# A nanobody against an AlpA family transcriptional regulator

The starting design was a nanobody that rested its CDR2 against two helical stretches of the target, an AlpA family transcriptional regulator from Alphaproteobacteria, with CDR1 and CDR3 alongside. Structures and binding effects were all predicted by evaluating modelled interfaces, with nothing measured.

Target sequence, possibly a single domain: MSKQIELLTTKQLPEITGFSTSYFEKGRILGYGPRFIRSKTGGRVGKILYRRTDVESWLSDMMCEPKGGADGR

Starting nanobody: QVQLQESGGGLVQAGGSLRLSCAASGNTSNIAGMGWYRQAPGKEREFVAGIFGDVFIKYADSVKGRFTISRDNAKNTVYLQMNSLKPEDTAVYYCAVLSTIEGIPGGEEWYWGQGTQVTVSS

Co-folded model of the target and the binder:
Amino acid sequence: MSKQIELLTTKQLPEITGFSTSYFEKGRILGYGPRFIRSKTGGRVGKILYRRTDVESWLSDMMCEPKGGADGR
Amino acid sequence: QVQLQESGGGLVQAGGSLRLSCAASGNTSNIAGMGWYRQAPGKEREFVAGIFGDVFIKYADSVKGRFTISRDNAKNTVYLQMNSLKPEDTAVYYCAVLSTIEGIPGGEEWYWGQGTQVTVSS
């Protein structure tokens, strides 16, 4: 069994995560959200790509340790 | 702000089934994910199942193969079908929703339901 690393663009994230592209764009600048890759092409500032496994780990962490509830329980 | 209403809990014999529902109302346009957690007496609350977006689903190991989470986006409702129930599944089950806050960088909030009791008798 071999797993190819699946790379996702920012536009592909809302379907998987339910977060908007704007959320991820701001998160890259401000230091929140999943890990990402800056890919260089032709010596220019490259694309932003996400490994699907990093996106899924980020979601899994939020599921397993939600920040405190609104009711304090 | 999001309000949550759980239903579908109750008393059932081991081996039986229950279906929990959780309907979200209020400002539901920014819901990223929905899930179920449970807390038995004397224990910490634990993750049961969750769904983000349209496709990412995760289950706790203890419920895999027996429980199924699904959502109806038109109704902003998440369901938990619980089959092959065991006495150790006895707990208060809580629905939780993660909503983003538009315009606030990194802004997200978890909203919690009041809980519904599930009791599995042997």
């Amino acid at each position: 069994m071999s797993k190819q690393i699946e790379l996702l663009t920012t536009k592909q994230l809302p379907e998987i995560t339910g977060f908007s592209t704007s959320y991820f764009e701001k998160g890259r600048i401000l230091g929140y959200g999943p890990r990402f890759i800056r890919s260089k092409t032709g010596g220019r500032v490259g694309k932003i790509l996400y490994r699907r496994t990093d996106v899924e780990s980020w979601l899994s962490d939020m599921m397993c340790e939600p920040k405190g509830g609104a009711d304090g329980r | 702000q999001v309000q949550l209403q759980e239903s579908g809990g109750g008393l059932v014999q081991a081996g039986g089934s229950l279906r929990l529902s959780c309907a979200a109302s209020g400002n539901t346009s920014n819901i990223a994910g929905m899930g179920w957690y449970r807390q038995a007496p004397g224990k910490e609350r634990e993750f049961v199942a969750g769904i983000f977006g349209d496709v990412f689903i995760k289950y706790a190991d203890s419920v895999k193969g027996r429980f199924t989470i699904s959502r109806d986006n038109a109704k902003n409702t998440v369901y938990l079908q619980m089959n092959s129930l065991k006495p150790e599944d006895t707990a208060v089950y809580y629905c939780a929703v993660l909503s983003t806050i538009e315009g606030i960088p990194g802004g997200e909030e978890w909203y919690w339901g009041q809980g519904t009791q599930v009791t599995v008798s042997s």

Numbering runs sequentially along each chain, and residues belong to the nanobody unless marked as the target's. CDR2 covered target Leu59, Met62 and Met63, all three CDRs met target Phe19, and the framework touched target Met63, Pro66 and Gly69. Each trial added a mutation to the working design, the best so far, and was compared with it.

## CDR1 and the CDR2 aromatics

In trial 1, Ala32Leu made the modelled interaction much weaker. The CDR1 alanine had sat against target Gly18 and Phe19, whereas the variant could not be placed reliably. Leucine may be too bulky so close to the target's loop.

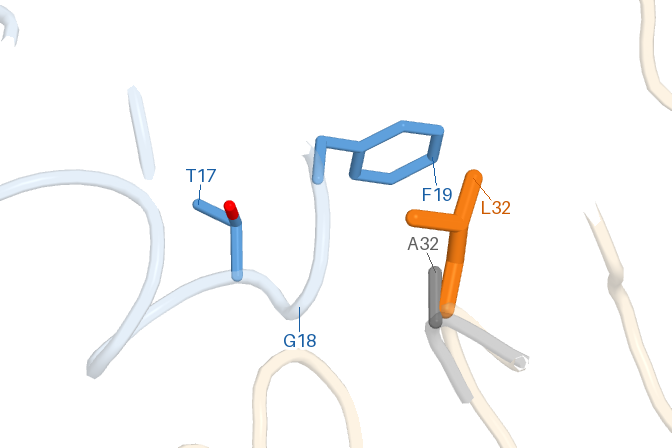
Ala32Leu, overlaid on the earlier pose near target Gly18 and Phe19, with the old side chain gray, the new one orange and target residues blue. Dashes in these pictures mark polar contacts in a single prediction; some don't hold up in repeat predictions, and the text doesn't count them.

Gly33Phe, in trial 2, improved the modelled interface. The CDR1 glycine had no consistent contact, but the ring reached target Met63, probably filling empty space beside that nonpolar side chain. Trp112 gained a hydrogen bond to the backbone of target Lys67, while Lys58 lost one to target Ser60. Phe33 joined the working design.

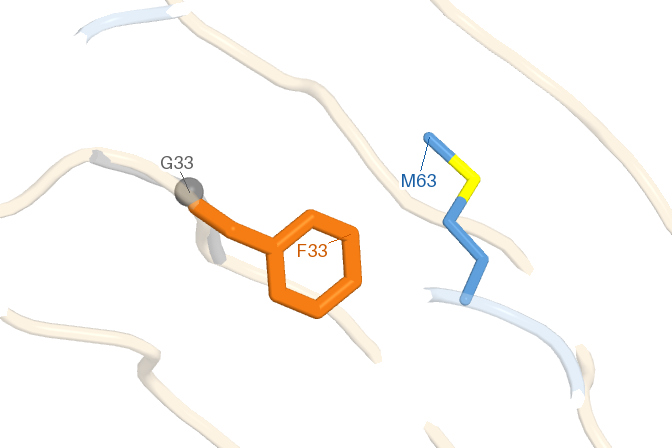
Gly33Phe beside target Met63.

Trial 3 tested Phe52Ile, and the modelled interface deteriorated sharply. This CDR2 ring had spanned target Thr17, Phe19, Leu59, Met62 and Met63. Isoleucine let go of target Phe19 and Met62, although Leu98 picked up the latter. Hydrophobicity alone apparently could not replace the ring's breadth.

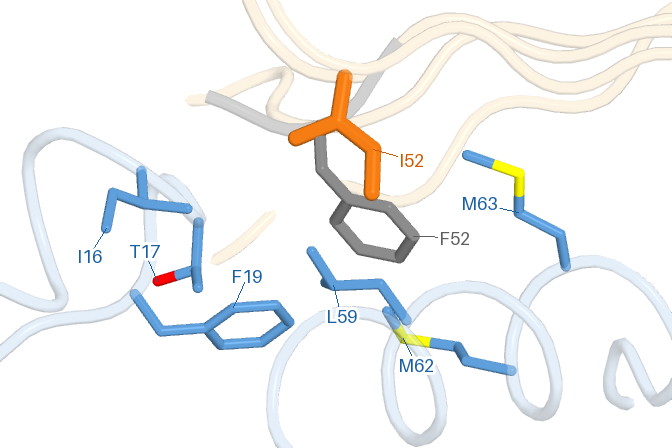
Phe52Ile among target Thr17, Phe19, Leu59, Met62 and Met63.

With Phe56Arg in trial 4, the modelled interaction became far weaker. The CDR2 phenylalanine had lain across target Glu56, Leu59 and Met63, and the arginine variant found no dependable pose. Despite the nearby glutamate, this mostly nonpolar patch seems to suit a ring better.

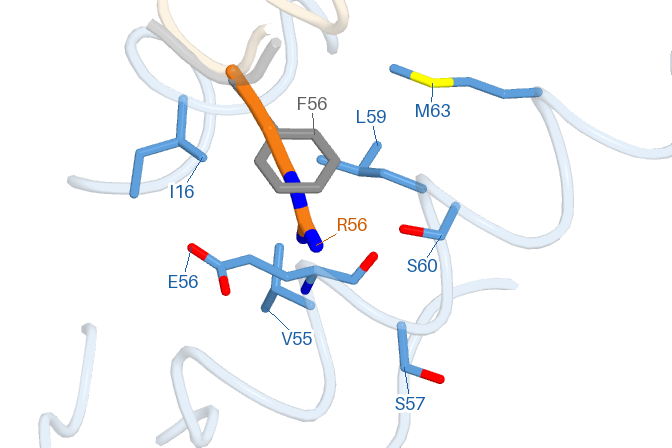
Phe56Arg, overlaid on the earlier pose near target Glu56, Leu59 and Met63.

## Around target Glu15 to Tyr23

Trial 5 introduced Glu108Leu, and the modelled interaction grew stronger. This CDR3 position traded a hydrogen bond to target Tyr23 for packing against target Phe19. Covering an aromatic surface was plausibly worth more than a polar contact that competes with water. Val55, Phe56 and Pro105 also gained contacts with target Glu15, Ile16 and Tyr32, respectively, while Lys58 left target Ser60. The working design now carried Gly33Phe/Glu108Leu.

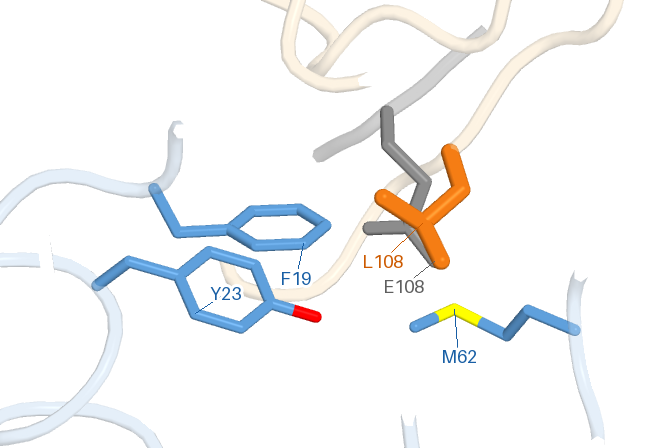
Glu108Leu with target Phe19 and Tyr23.

Asp54Ser left the modelled interface about as good in trial 6, and was not kept. Both residues hydrogen-bonded from CDR2 to target Glu15, backbone to backbone, which probably explains why the side chain mattered little.

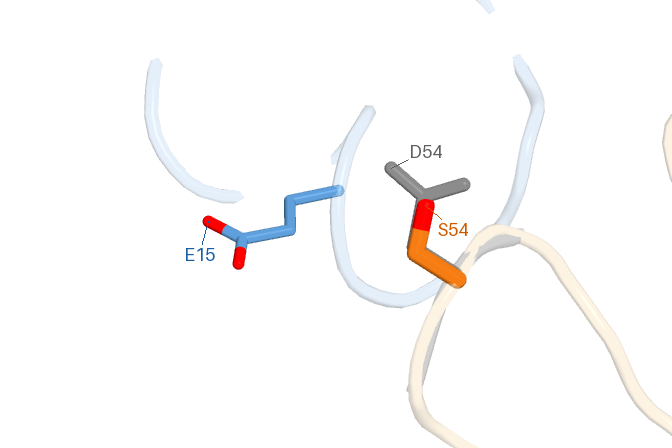
Asp54Ser next to target Glu15.

Trial 7 returned to Ala32Leu, now on the updated working design, and the modelled interaction weakened. Leucine held target Phe19 but lost target Gly18. Phe52 also lost target Thr17, and both Asp54 and Val55 lost target Glu15, suggesting that the extra bulk nudged CDR2 away.

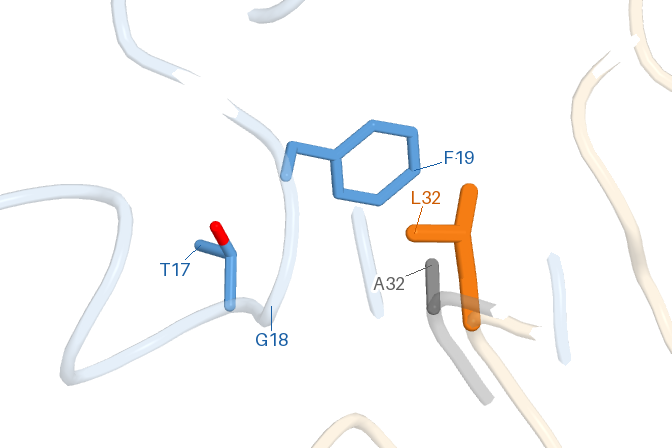
Ala32Leu near target Thr17, Gly18 and Phe19.

In trial 8, Ile51Leu made no real difference to the modelled interaction and was set aside. Either side chain at this CDR2 position merely grazed target Miet63's edge, so there was little to gain or lose.

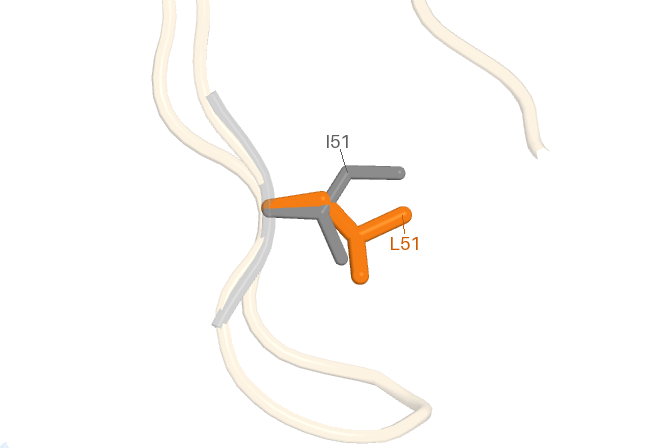
Ile51Leu, with no target residue close enough to draw.

Thr100Glu, in trial 9, was expected neither to help nor to hurt. The CDR3 glutamate kept threonine's packing on target Phe19 and Tyr23 and added hydrogen bonds to target Ser20, including its backbone. Pro105 moved from target Tyr32 to Lys26, and Phe56 lost target Ile16. The cost of stripping water from a carboxylate may have offset the new bonds. Thr100 stayed.

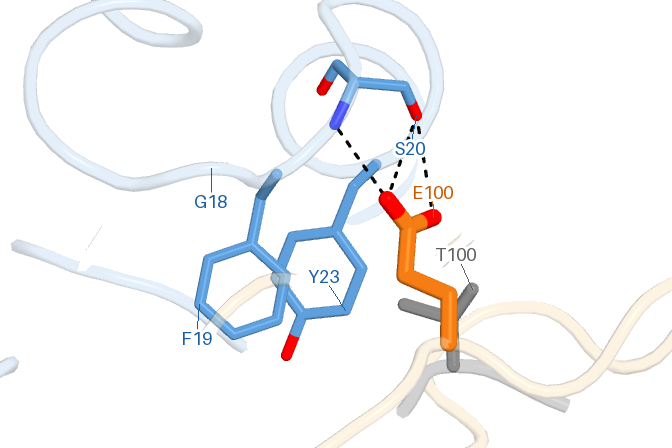
Thr100Glu with target Phe19, Ser20 and Tyr23.

## CDR2 and the helix bearing target Met63

The modelled interface deteriorated badly with Gly50Asn in trial 10. Glycine, at the start of CDR2, had only brushed target Met63, and the variant had no credible placement. There may be little room for a side chain here.

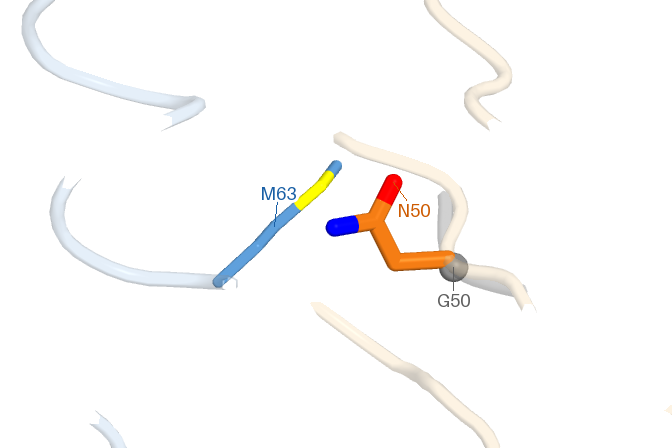
Gly50Asn, overlaid on the earlier pose near target Met63.

Trial 11 tried Phe52Thr, which weakened the modelled interaction. Like isoleucine, threonine lost target Phe19 and Met62, and Trp110 lost the latter too. Its new hydrogen bond to the backbone of target Ile16 may have softened the loss of the ring.

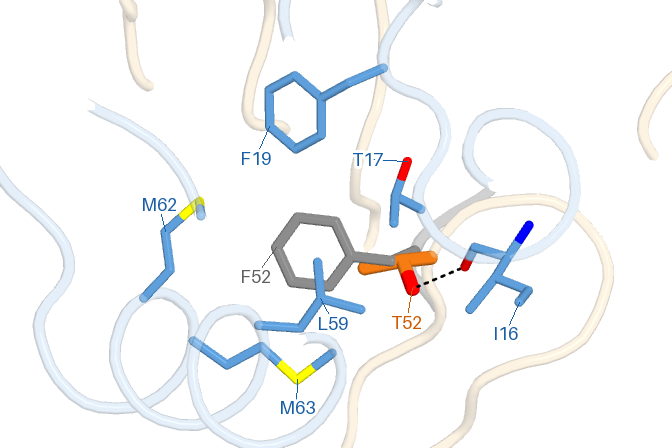
Phe52Thr among target Ile16, Thr17, Phe19, Leu59, Met62 and Met63.

Gly50Tyr, in trial 12, was expected to hurt a great deal. Unlike glycine, tyrosine packed against target Met63, and Trp110 now did too. However, Phe47 and Phe56 lost that methionine, and Tyr37 lost its hydrogen bond to its backbone. The new ring seems to have crowded out established partners.

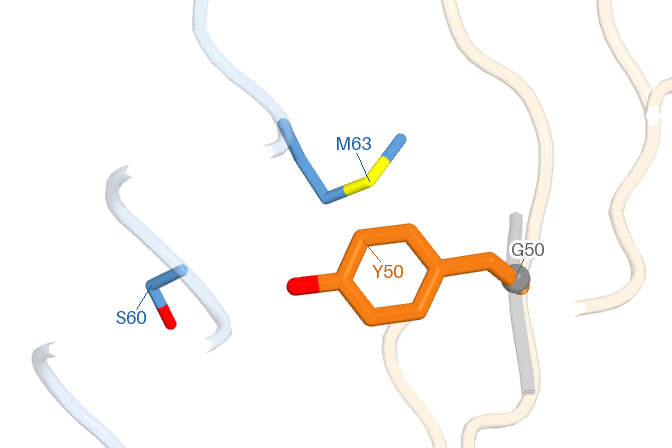
Gly50Tyr beside target Ser60 and Met63.

Trial 13 brought Gly50Ile, and the modelled interaction was much weaker. Isoleucine also reached target Met63, but Phe33 lost it, Phe52 lost target Phe19, and Arg45 lost a hydrogen bond to the backbone of target Gly68. Polar, aromatic and aliphatic replacements had all fared poorly, pointing to a lack of space.

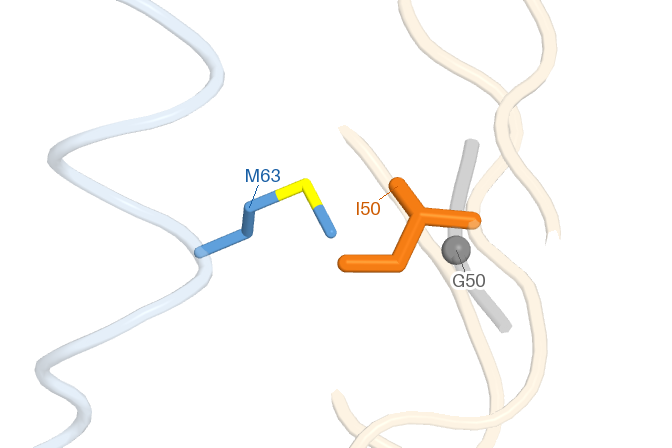
Gly50Ile beside target Met63.

With Ile57Thr in trial 14, the modelled interface held level, and the working design stayed as it was. Neither residue at this CDR2 position made lasting contact with the target, so the added polarity presumably had little to affect.

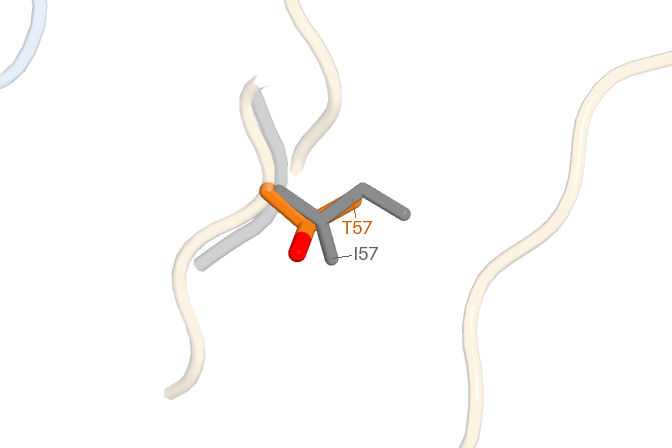
Ile57Thr, with no target residue near enough to show.

In trial 15, Phe56Ile made the modelled interface deteriorate markedly. Isoleucine retained target Ile16, Glu56 and Leu59 but no longer reached target Met63, while Phe52 and Trp110 both lost target Met62. A new salt bridge from Lys58 to target Glu56 did not compensate. As with arginine, the missing flat ring was the likely problem.

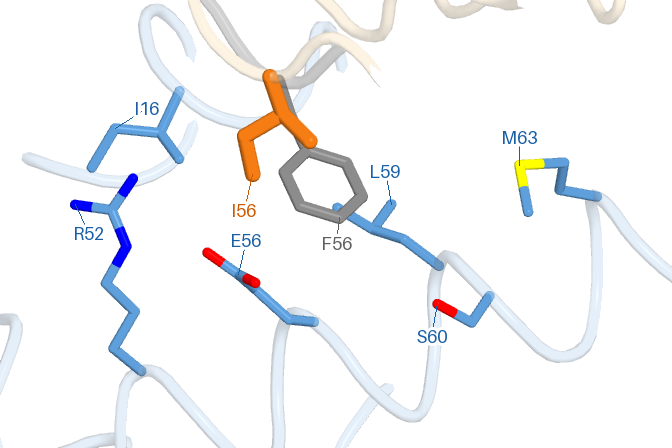
Phe56Ile among target Ile16, Glu56, Leu59 and Met63.

## CDR3 and the surroundings of target Met62

Pro105Val, in trial 16, left the modelled interaction essentially unchanged and was not adopted. Valine kept the CDR3 proline's contacts with target Leu30 and Tyr32 and added target Lys26, while Trp110 lost target Met62. Either small nonpolar residue appeared adequate.

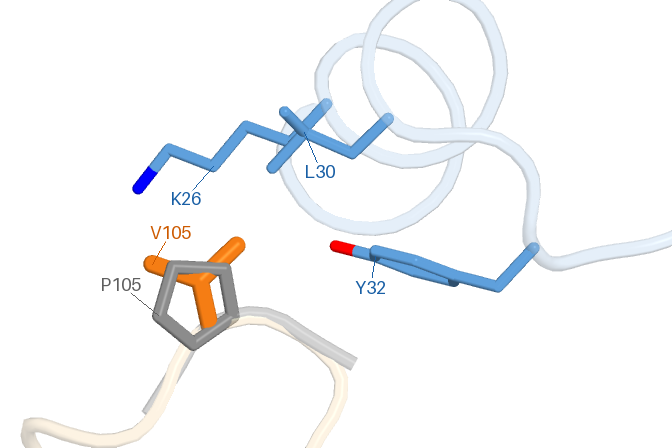
Pro105Val with target Lys26, Leu30 and Tyr32.

Trial 17 tested Trp110Glu, and the modelled interaction became far weaker. The CDR3 tryptophan had rested on target Met62, Pro66 and Lys67, and no trustworthy pose emerged without it. Glutamate could in principle pair with the lysine, but probably could not replace the indole's broad packing surface.

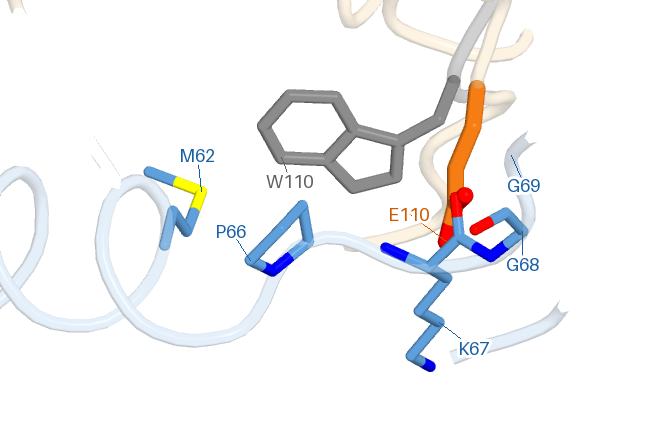
Trp110Glu, overlaid on the earlier pose near target Met62, Pro66 and Lys67.

Phe52Leu, in trial 18, was expected to hurt severely. Leucine held target Phe19, Leu59 and Met63 but lost target Thr17 and Met62. Ala32, Asp54 and Phe56 also lost contacts along target Glu15 to Gly18, although Phe47 gained target Cys64. Every replacement at position 52 had lost target Met62, suggesting that it took the ring to span this site.

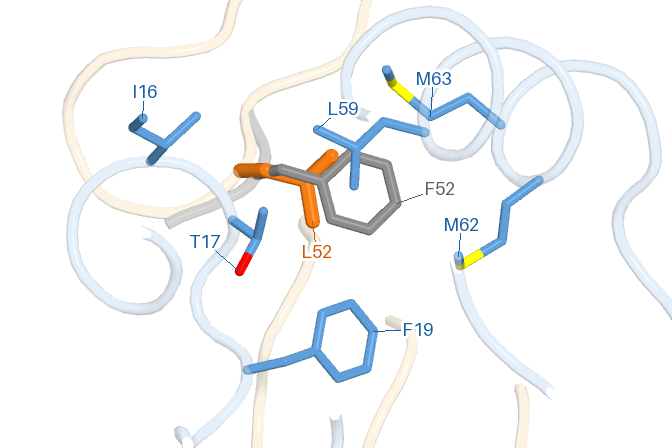
Phe52Leu among target Thr17, Phe19, Leu59, Met62 and Met63.

## The resulting interface

The best design overall was Gly33Phe/Glu108Leu, with a confidently modelled interface and a predicted interaction much stronger than at the start.

Final nanobody: QVQLQESGGGLVQAGGSLRLSCAASGNTSNIAFMGWYRQAPGKEREFVAGIFGDVFIKYADSVKGRFTISRDNAKNTVYLQMNSLKPEDTAVYYCAVLSTIEGIPGGLEWYWGQGTQVTVSS

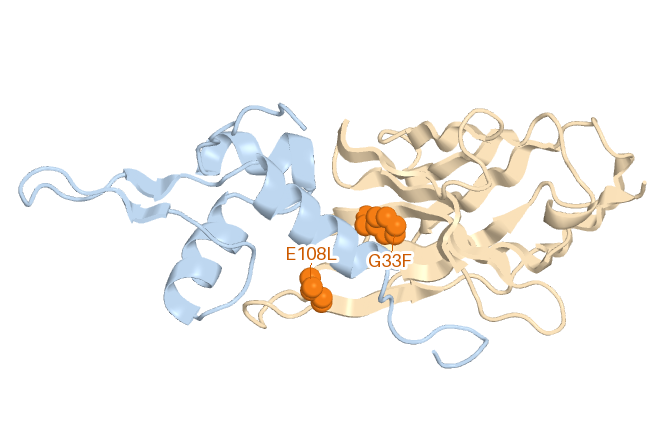
The final complex, with the target pale blue, the nanobody pale orange and the side chains of Gly33Phe/Glu108Leu as orange spheres.

For this target, the predictions favor broad nonpolar coverage of its Phe19, Leu59, Met62, Met63 and Pro66. On the nanobody, that means aromatic rings at Phe52, Phe56 and Trp110, supported by Phe33 against target Met63 and a hydrophobic Leu108 against target Phe19. Hydrogen bonds to the target's backbone, from Tyr37, Arg45, Asp54 and Trp112, surround this core.

The predictions also favor keeping Ala32 small and Gly50 without a side chain, since added bulk there appeared to displace neighbors. Positions 51, 54, 57, 100 and 105 tolerated the substitutions tried, without benefit. The changes to avoid are shrinking the rings at 52 and 56, putting charges in place of Phe56 or Trp110, and gaining a new contact at the expense of the existing packing around target Met62 and Met63.